# Side-chain replacements in a minibinder against a gammaproteobacterial lipoprotein

The target was an ABC-type transport auxiliary lipoprotein component domain-containing protein from Gammaproteobacteria.

Target sequence: MTKLRLATFSSLATLLLWASVGVAAEDIIVDFTYERNVNIGTVVPTLKLPFFQDERGMNDPNLITADYRAQNPLAEIMRDAFIMGFSKGGVEFVESGEDMQIVGTLISSELESMDRSGVPSLRLTIRTRIELKSGGRTIWENTLFGRGTVAEEEGIAAAVNASLERTVRELLRDDYFLIEVQ

Starting minibinder, 64 residues: NEEDTEDARRTRERNKKYLMEKLAEHAGDEEARELIRLIAAVRTNAELEAALELYRQYMRAVRQ

In silico complex, binder last:
């Protein structure tokens, strides 16, 4: 009885440990700062930026892709990137008290390896749907394609930063968004 | 000068087209038709900025 119980428990524990080892994503740190100049005028109103939704279908919201896991949910990292970009343009978001809001949804994140002019490179594409809402109505919408390409030796965190910057820049430079948000 | 570049003209015409298409959804309203005509006549960035302010005022009113 005792010998059989110990052997069975030991075998089960060993199998569970091996299964766990076979699935681990690499942990990375994403430390993003928006560096570009922002000129969105003096007339962008105060608005809300609710927490972003994540529709990528991933089991772990911290995954960048299946192979890389960030320190925070990617939806939160992306929302923070927009906060930084808008703050660079003198626009701060509020939690309540305003009708107008920007609603973000992560659609996908895809990593590919490529050779760019003889340089091994990483390309991360994060697709983010952005909706501008007023009075409960979507008055502007677009899916932003945040494509960041870096040399492989710069690492995946650099590719994430390039993707975040591209995503934020595309919104802040969108003529039709800027027309409708004012 | 920036107003005379081919890129600046293309951007201005794209923005005019966008405004006119959005206003055309309200073409039963005389004010919208008047704005469409005003926007069609825009030729400078200064004129476009003035038209944008009228567009925003109109759209805020109809979107309430």
């Amino acid at each position: 009885m005792t010998k059989l119980r110990l052997a069975t428990f030991s075998s089960l524990a060993t199998l569970l440990l091996w299964a766990s080892v076979g699935v681990a994503a690499e942990d990375i740190i994403v430390d993003f700062t928006y560096e570009r100049n922002v000129n969105i005028g003096t007339v962008v109103p105060t608005l809300k930026l609710p927490f972003f939704q994540d529709e990528r279908g991933m089991n772990d919201p911290n995954l960048i892709t299946a192979d890389y896991r960030a320190q925070n949910p990617l939806a939160e990292i992306m929302r923070d990137a927009f906060i930084m970009g808008f703050s660079k343009g003198g626009v701060e978001f509020v939690e309540s008290g305003e009708d107008m809001q920007i609603v973000g949804t992560l659609i996908s994140s895809e990593l590919e390896s490529m050779d760019r002019s003889g340089v091994p490179s990483l390309r991360l594409t994060i697709r983010t749907r952005i909706e501008l809402k007023s009075g409960g109505r979507t008055i502007w919408e677009n899916t932003l394609f945040g494509r960041g390409t870096v040399a492989e030796e710069e690492g995946i965190a650099a590719a994430v930063n390039a993707s975040l910057e591209r995503t934020v820049r595309e919104l802040l430079r969108d003529d039709y968004f800027l027309i409708e948000v004012q | 000068n920036e107003e005379d570049t081919e890129d600046a003209r293309r951007t201005r015409e794209r923005n005019k087209k966008y405004l006119m298409e959005k206003l055309a959804e309200h073409a039963g309203d005389e004010e919208a038709r008047e704005l469409i005509r005003l926007i069609a006549a825009v030729r400078t960035n200064a004129e476009l900025e003035a038209a944008l302010e009228l567009y925003r005022q109109y759209m805020r009113a109809v979107r309430q």

All structures and effects on binding described here were predicted by computer, not measured.

## Trial 1: K22L and R60M

Together, K22L and R60M were predicted to weaken binding, and the starting design remained the current lead. K22, on binder helix 1, had only grazed the target's E180, while R60, on helix 3, had grazed its Q182. The variant could not be placed reliably on the target. Trading positive charges for hydrophobic side chains beside these polar residues may have been costly, but the two effects could not be separated.

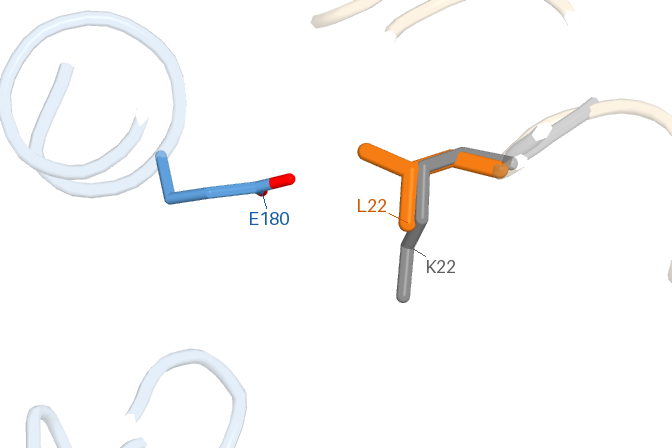
K22L near target E180, with the variant laid onto the earlier pose, the old side chain in gray, the new one in orange and target residues in blue. Throughout, dashed lines are the polar contacts of just the one model drawn; the discussion ignores those that don't recur across predictions.

## Trial 2: Y55F

Y55F was predicted to weaken binding and was dropped. From binder helix 3, Y55 had rested against the target's I179 and hydrogen-bonded to its E180. Phenylalanine keeps the ring but lacks the hydroxyl, and without it no dependable pose emerged. The bond to E180 was probably an important anchor.

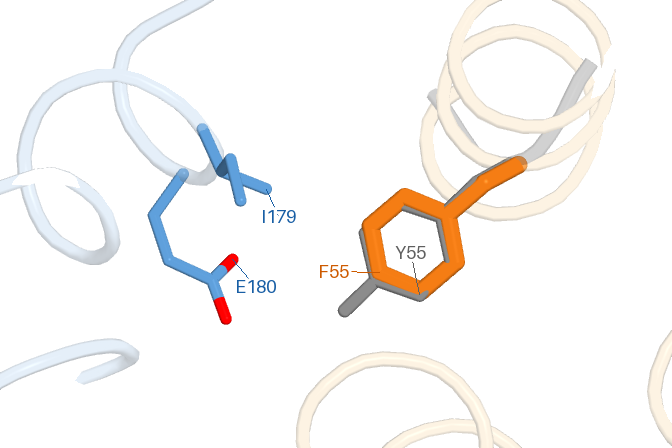
Y55F beside target I179 and E180.

## Trial 3: K22R

With K22R alone, predicted binding weakened, so the current lead stood. Arginine preserves the positive charge of the lysine, which had lain just within reach of the target's E180. The variant's position on the target was nevertheless uncertain, and the contacts offered no explanation.

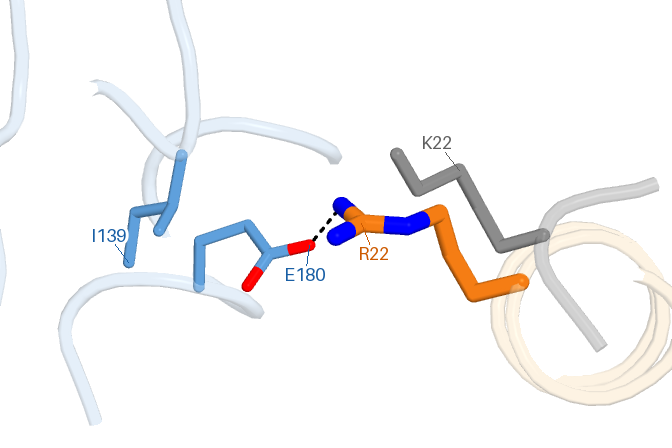
K22R with target I139 and E180.

## Trial 4: R14Y, Y18Q and R56M

The combination of R14Y, Y18Q and R56M was predicted to weaken binding and was discarded. On binder helix 1, R14 had brushed the target's Y176, and Y18 had lain against Y176, I179 and E180, hydrogen-bonding to the last. R56, on helix 3, had leaned on the target's Q182. No trustworthy pose was found. Losing the well-connected Y18 ring was a plausible cause, though two arginines went with it.

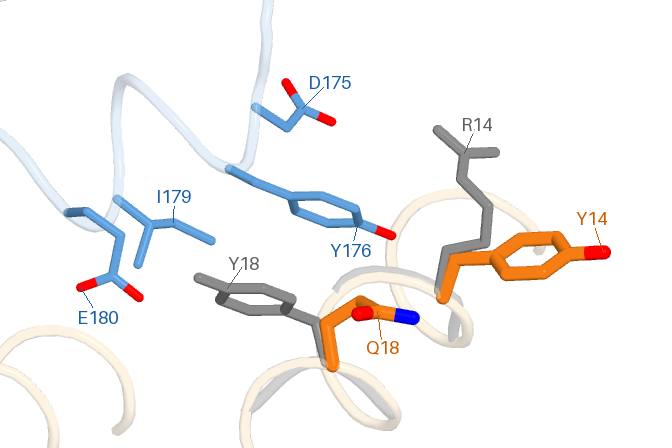
Y18Q and R14Y laid onto the earlier pose, with target D175, Y176, I179 and E180.

## Trial 5: Y18W

Y18W was predicted to weaken binding and was not kept. Tryptophan retains an aromatic face, but it is bulkier than tyrosine and holds its hydrogen-bond donor in a different place. The variant had no well-defined binding position, suggesting that aromatic character alone could not reproduce the fit against the target's Y176, I179 and E180.

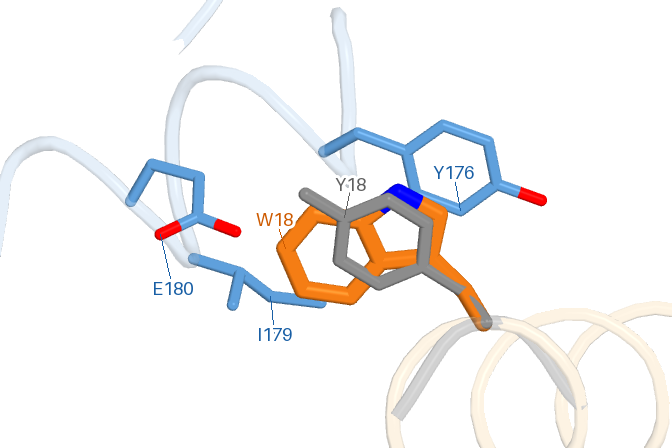
Y18W laid onto the earlier pose, with target Y176, I179 and E180.

## Trial 6: Y18N

Predicted binding weakened with Y18N, leaving the current lead unchanged. Asparagine can donate a hydrogen bond, but it is much shorter than tyrosine and has no ring to cover the target's Y176 and I179. The modelled pose was unreliable. Taken with Y18W, this suggested that the position needed both tyrosine's shape and a donor placed to reach the target's E180.

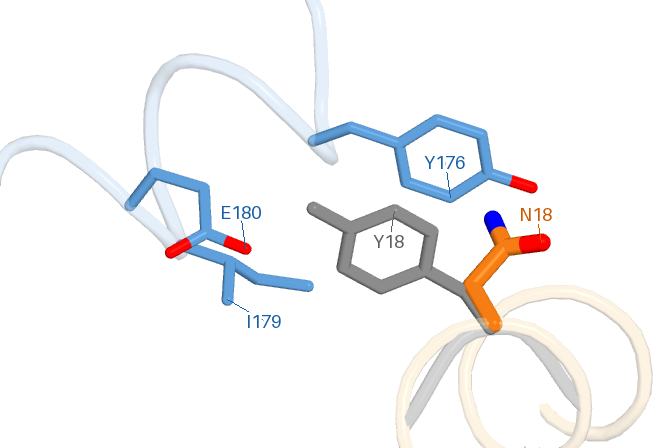
Y18N laid onto the earlier pose, with target Y176, I179 and E180.

## Trial 7: Y18A, L19W and R56E

Y18A, L19W and R56E were jointly predicted to weaken binding, and none was retained. Alanine removed the binder's Y18 ring, tryptophan added bulk where L19 of helix 1 had met the target's I179, and glutamate reversed the charge beside the target's Q182. Any of these could have been responsible for the lack of a credible pose.

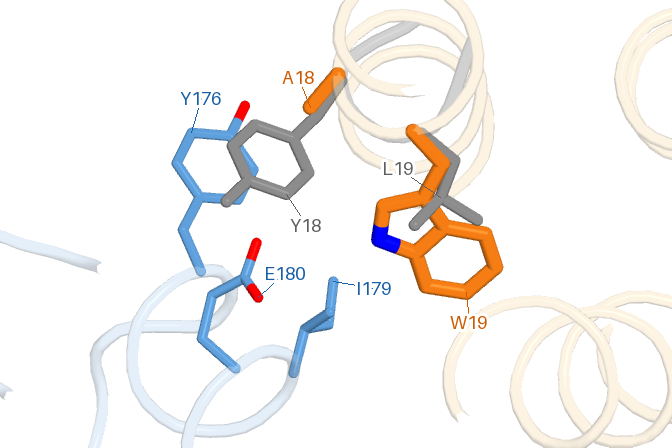
Y18A and L19W laid onto the earlier pose, with target Y176, I179 and E180.

## Trial 8: L52I

L52I was predicted to strengthen binding greatly, and the variant became the current lead. Both leucine and isoleucine at this helix 3 position sat against the target's I179. The new contacts appeared elsewhere: the binder's K22 hydrogen-bonded to the backbone of the target's I139, and its R56 to the backbone of L178. Isoleucine branches closer to the main chain than leucine does, and that small difference in shape may have seated the binder so that these long side chains could reach their partners.

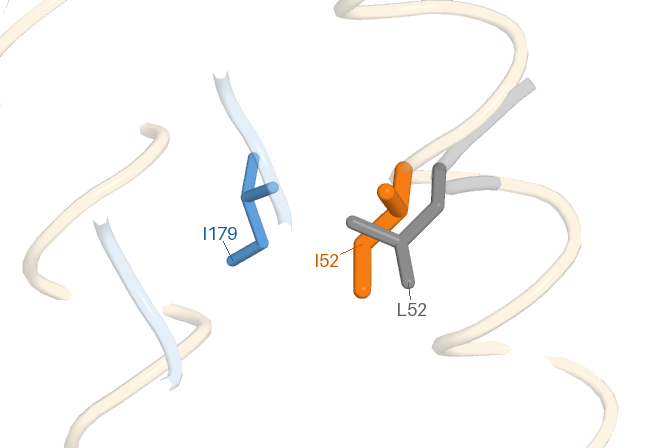
L52I beside target I179.

## Trial 9: N15H, I52L and R56F

Combining N15H, I52L and R56F was predicted to weaken binding, so the L52I design stayed in place. On binder helix 1, H15 made fuller contact with the target's D175 and Y176 than asparagine had, and L52 still met I179. F56 kept arginine's contact with the target's I179 and Q182, but lost the hydrogen bonds to Q182 and to the backbone of L178 and I179. A phenyl ring cannot supply such bonds, which may have mattered, although undoing L52I could itself have explained the decline.

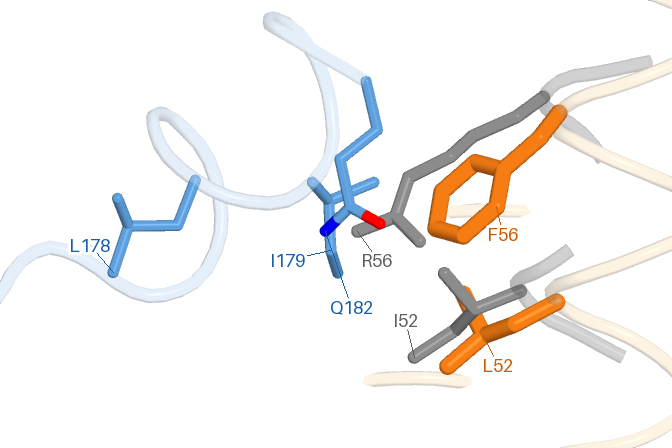
R56F and I52L with target L178, I179 and Q182.

## Trial 10: N15I, K22R and A61K

N15I, K22R and A61K together were predicted to strengthen binding, and all three entered the current lead. I15 settled against the target's D175, which asparagine had only skimmed. R22 kept the hydrogen bond to the target's I139 backbone and added a salt bridge to E180, the kind of bridging that suits arginine's broad guanidinium group. The binder's R14 also gained a salt bridge to D175 and a hydrogen bond to Y176. Position 61, on helix 3, had no persistent target contact before or after.

No single replacement could be credited. K22R had been unfavorable in the starting design, so either its effect depended on its surroundings, which now included I52, or the other replacements outweighed it.

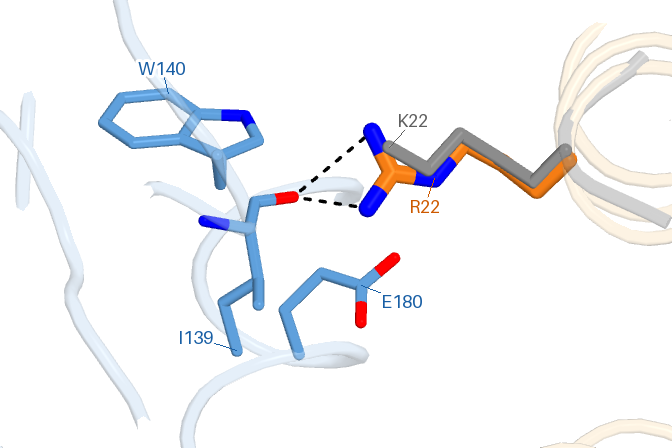
K22R with target I139, W140 and E180.

## Trial 11: I15V

Shortening the side chain with I15V was predicted to weaken binding, and isoleucine stayed. Valine lost the contact with the target's D175 and only brushed Y176 and I179. The neighboring R14 of the binder also lost its salt bridge to D175 and its hydrogen bond to Y176. Isoleucine's extra carbon apparently helped hold this stretch of helix 1 against the target.

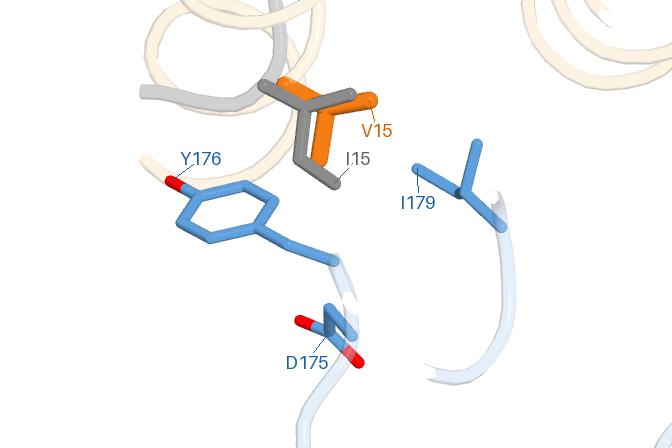
I15V with target D175, Y176 and I179.

## Trial 12: T5A and T11R

The pair T5A and T11R was predicted to strengthen binding and was carried into the current lead. On binder helix 1, T11 had hardly reached the target's D175, whereas the longer, positively charged R11 lay against it and formed a salt bridge. The binder's I15 gained contact with I179, although R14 gave up its hydrogen bond to Y176. Position 5, earlier in the same helix, made no lasting target contact in either form. The salt bridge was the likelier source of the gain, but alanine favors helices and might have contributed indirectly.

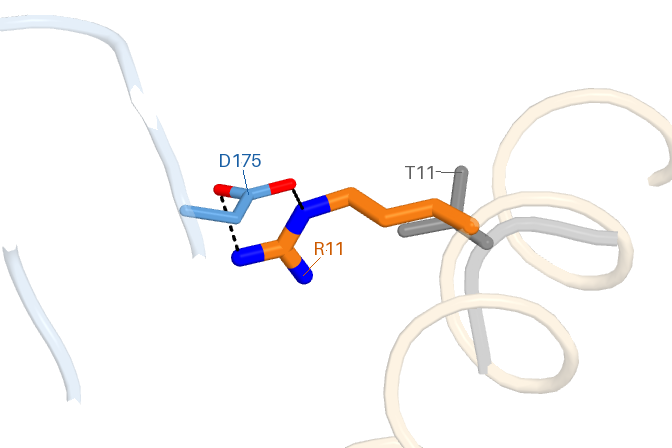
T11R beside target D175.

## Trial 13: R63Q

R63Q was predicted to weaken binding and was set aside. Near the end of binder helix 3, R63 had lain against the target's I139 and formed a salt bridge with E180. The shorter, neutral glutamine did neither, making only a hydrogen bond from its own backbone to the target's R137. The binder's R56 also lost its bond to the L178 backbone. Arginine's length and charge both seemed useful here.

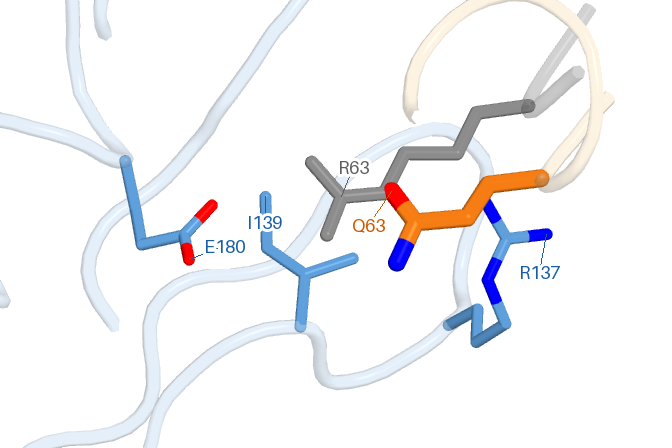
R63Q with target R137, I139 and E180.

## Trial 14: R14W, I15Y and R63Q

With R14W, I15Y and R63Q, predicted binding weakened sharply, and the current lead was retained. The binder's R14 had been touching the target's D175 and Y176 only lightly, while I15 had fitted against D175 and I179. The variant could not be positioned with any certainty. R63Q alone had been less damaging, so the adjacent aromatic residues probably added to the harm, perhaps by crowding the target's helical surface.

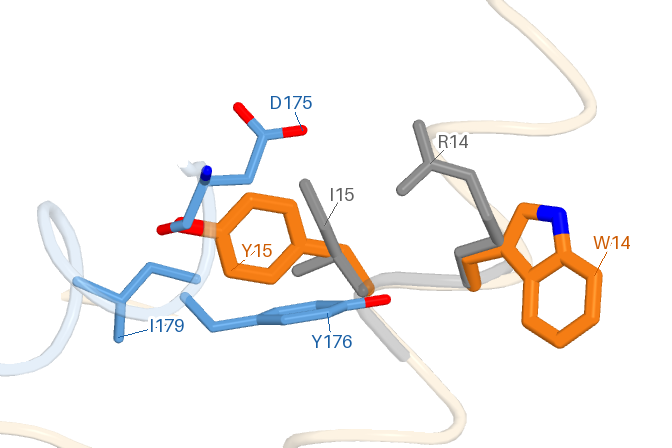
I15Y and R14W laid onto the earlier pose, with target D175, Y176 and I179.

## Trial 15: R11L

R11L was predicted to weaken binding, so arginine was kept. Leucine could not form the salt bridge and made only glancing contact with the target's D175. One helical turn away, the binder's I15 lost its contacts with D175 and I179. This single replacement supported the idea that the charge pair helped secure helix 1.

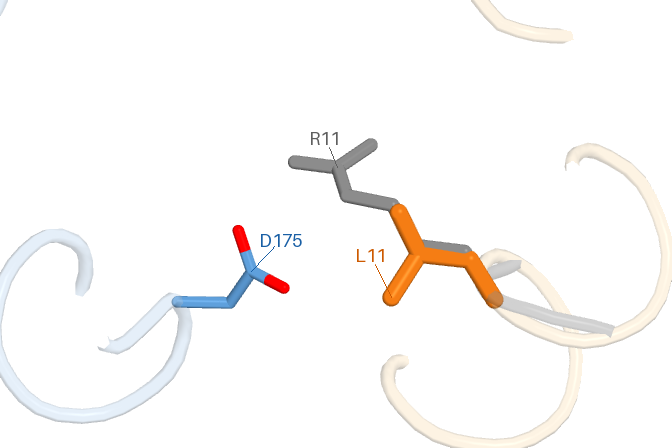
R11L beside target D175.

## Trial 16: R56H and R63M

R56H with R63M was predicted to weaken binding substantially, and neither was adopted. H56 kept a hydrogen bond to the target's I179 backbone and touched E180, but lost the L178 backbone bond and the contact with Q182. M63, like glutamine before it, lost I139 and the E180 salt bridge, making only a backbone hydrogen bond to the target's R137. Elsewhere, the binder's L19 and Y55 lost contact with I179, and R60 lost its bond to the Q182 backbone. Removing both arginines appeared to loosen the wider interface, though their shares were not resolved.

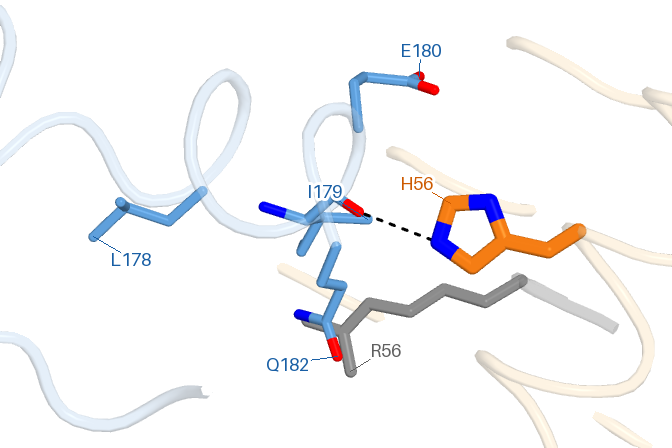
R56H with target L178, I179, E180 and Q182.

## The final design

The best design was that of trial 12, carrying T5A, T11R, N15I, K22R, L52I and A61K. It was predicted to bind far more strongly than the starting design, and its interface was modelled with confidence.

Final sequence: NEEDAEDARRRRERIKKYLMERLAEHAGDEEARELIRLIAAVRTNAELEAAIELYRQYMRKVRQ

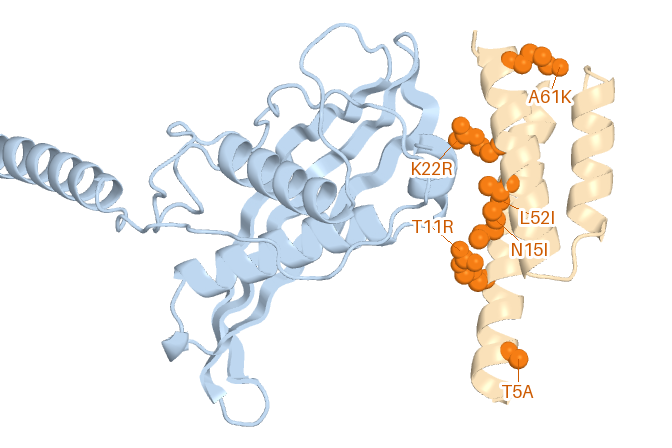
The whole final complex, with the target in pale blue, the binder in pale orange and side chains that differ from the start as orange spheres.

## What this target wants from a binder

The predictions favored binder helices 1 and 3 gathering around the target's helical residues D175 to E180, with further contacts to I139 on a strand and Q182 in a loop. The target's I179 was the hydrophobic center, met by the binder's I15, L19, I52 and Y55. Exact shape counted here, with isoleucine preferred to leucine at 52 and to valine at 15.

The target's acidic residues favored hydrogen-bond donors and positive charges. E180 accepted hydrogen bonds from the binder's Y18 and Y55 and formed salt bridges with R22 and R63, while D175 paired with R11. Long basic side chains also reached the target's backbone: R22 at I139, R56 at L178 and I179, and R60 at Q182. Arginine at 22 was favorable only as part of a combination, and binder positions 5 and 61 had no steady role in the interface.

The predictions argued against replacing the binder's Y18, removing the Y55 hydroxyl, or losing the charge at 11 or 63. Replacing R56 and placing large aromatics at 14, 15 or 19 were also disfavored, though only in combination with other replacements.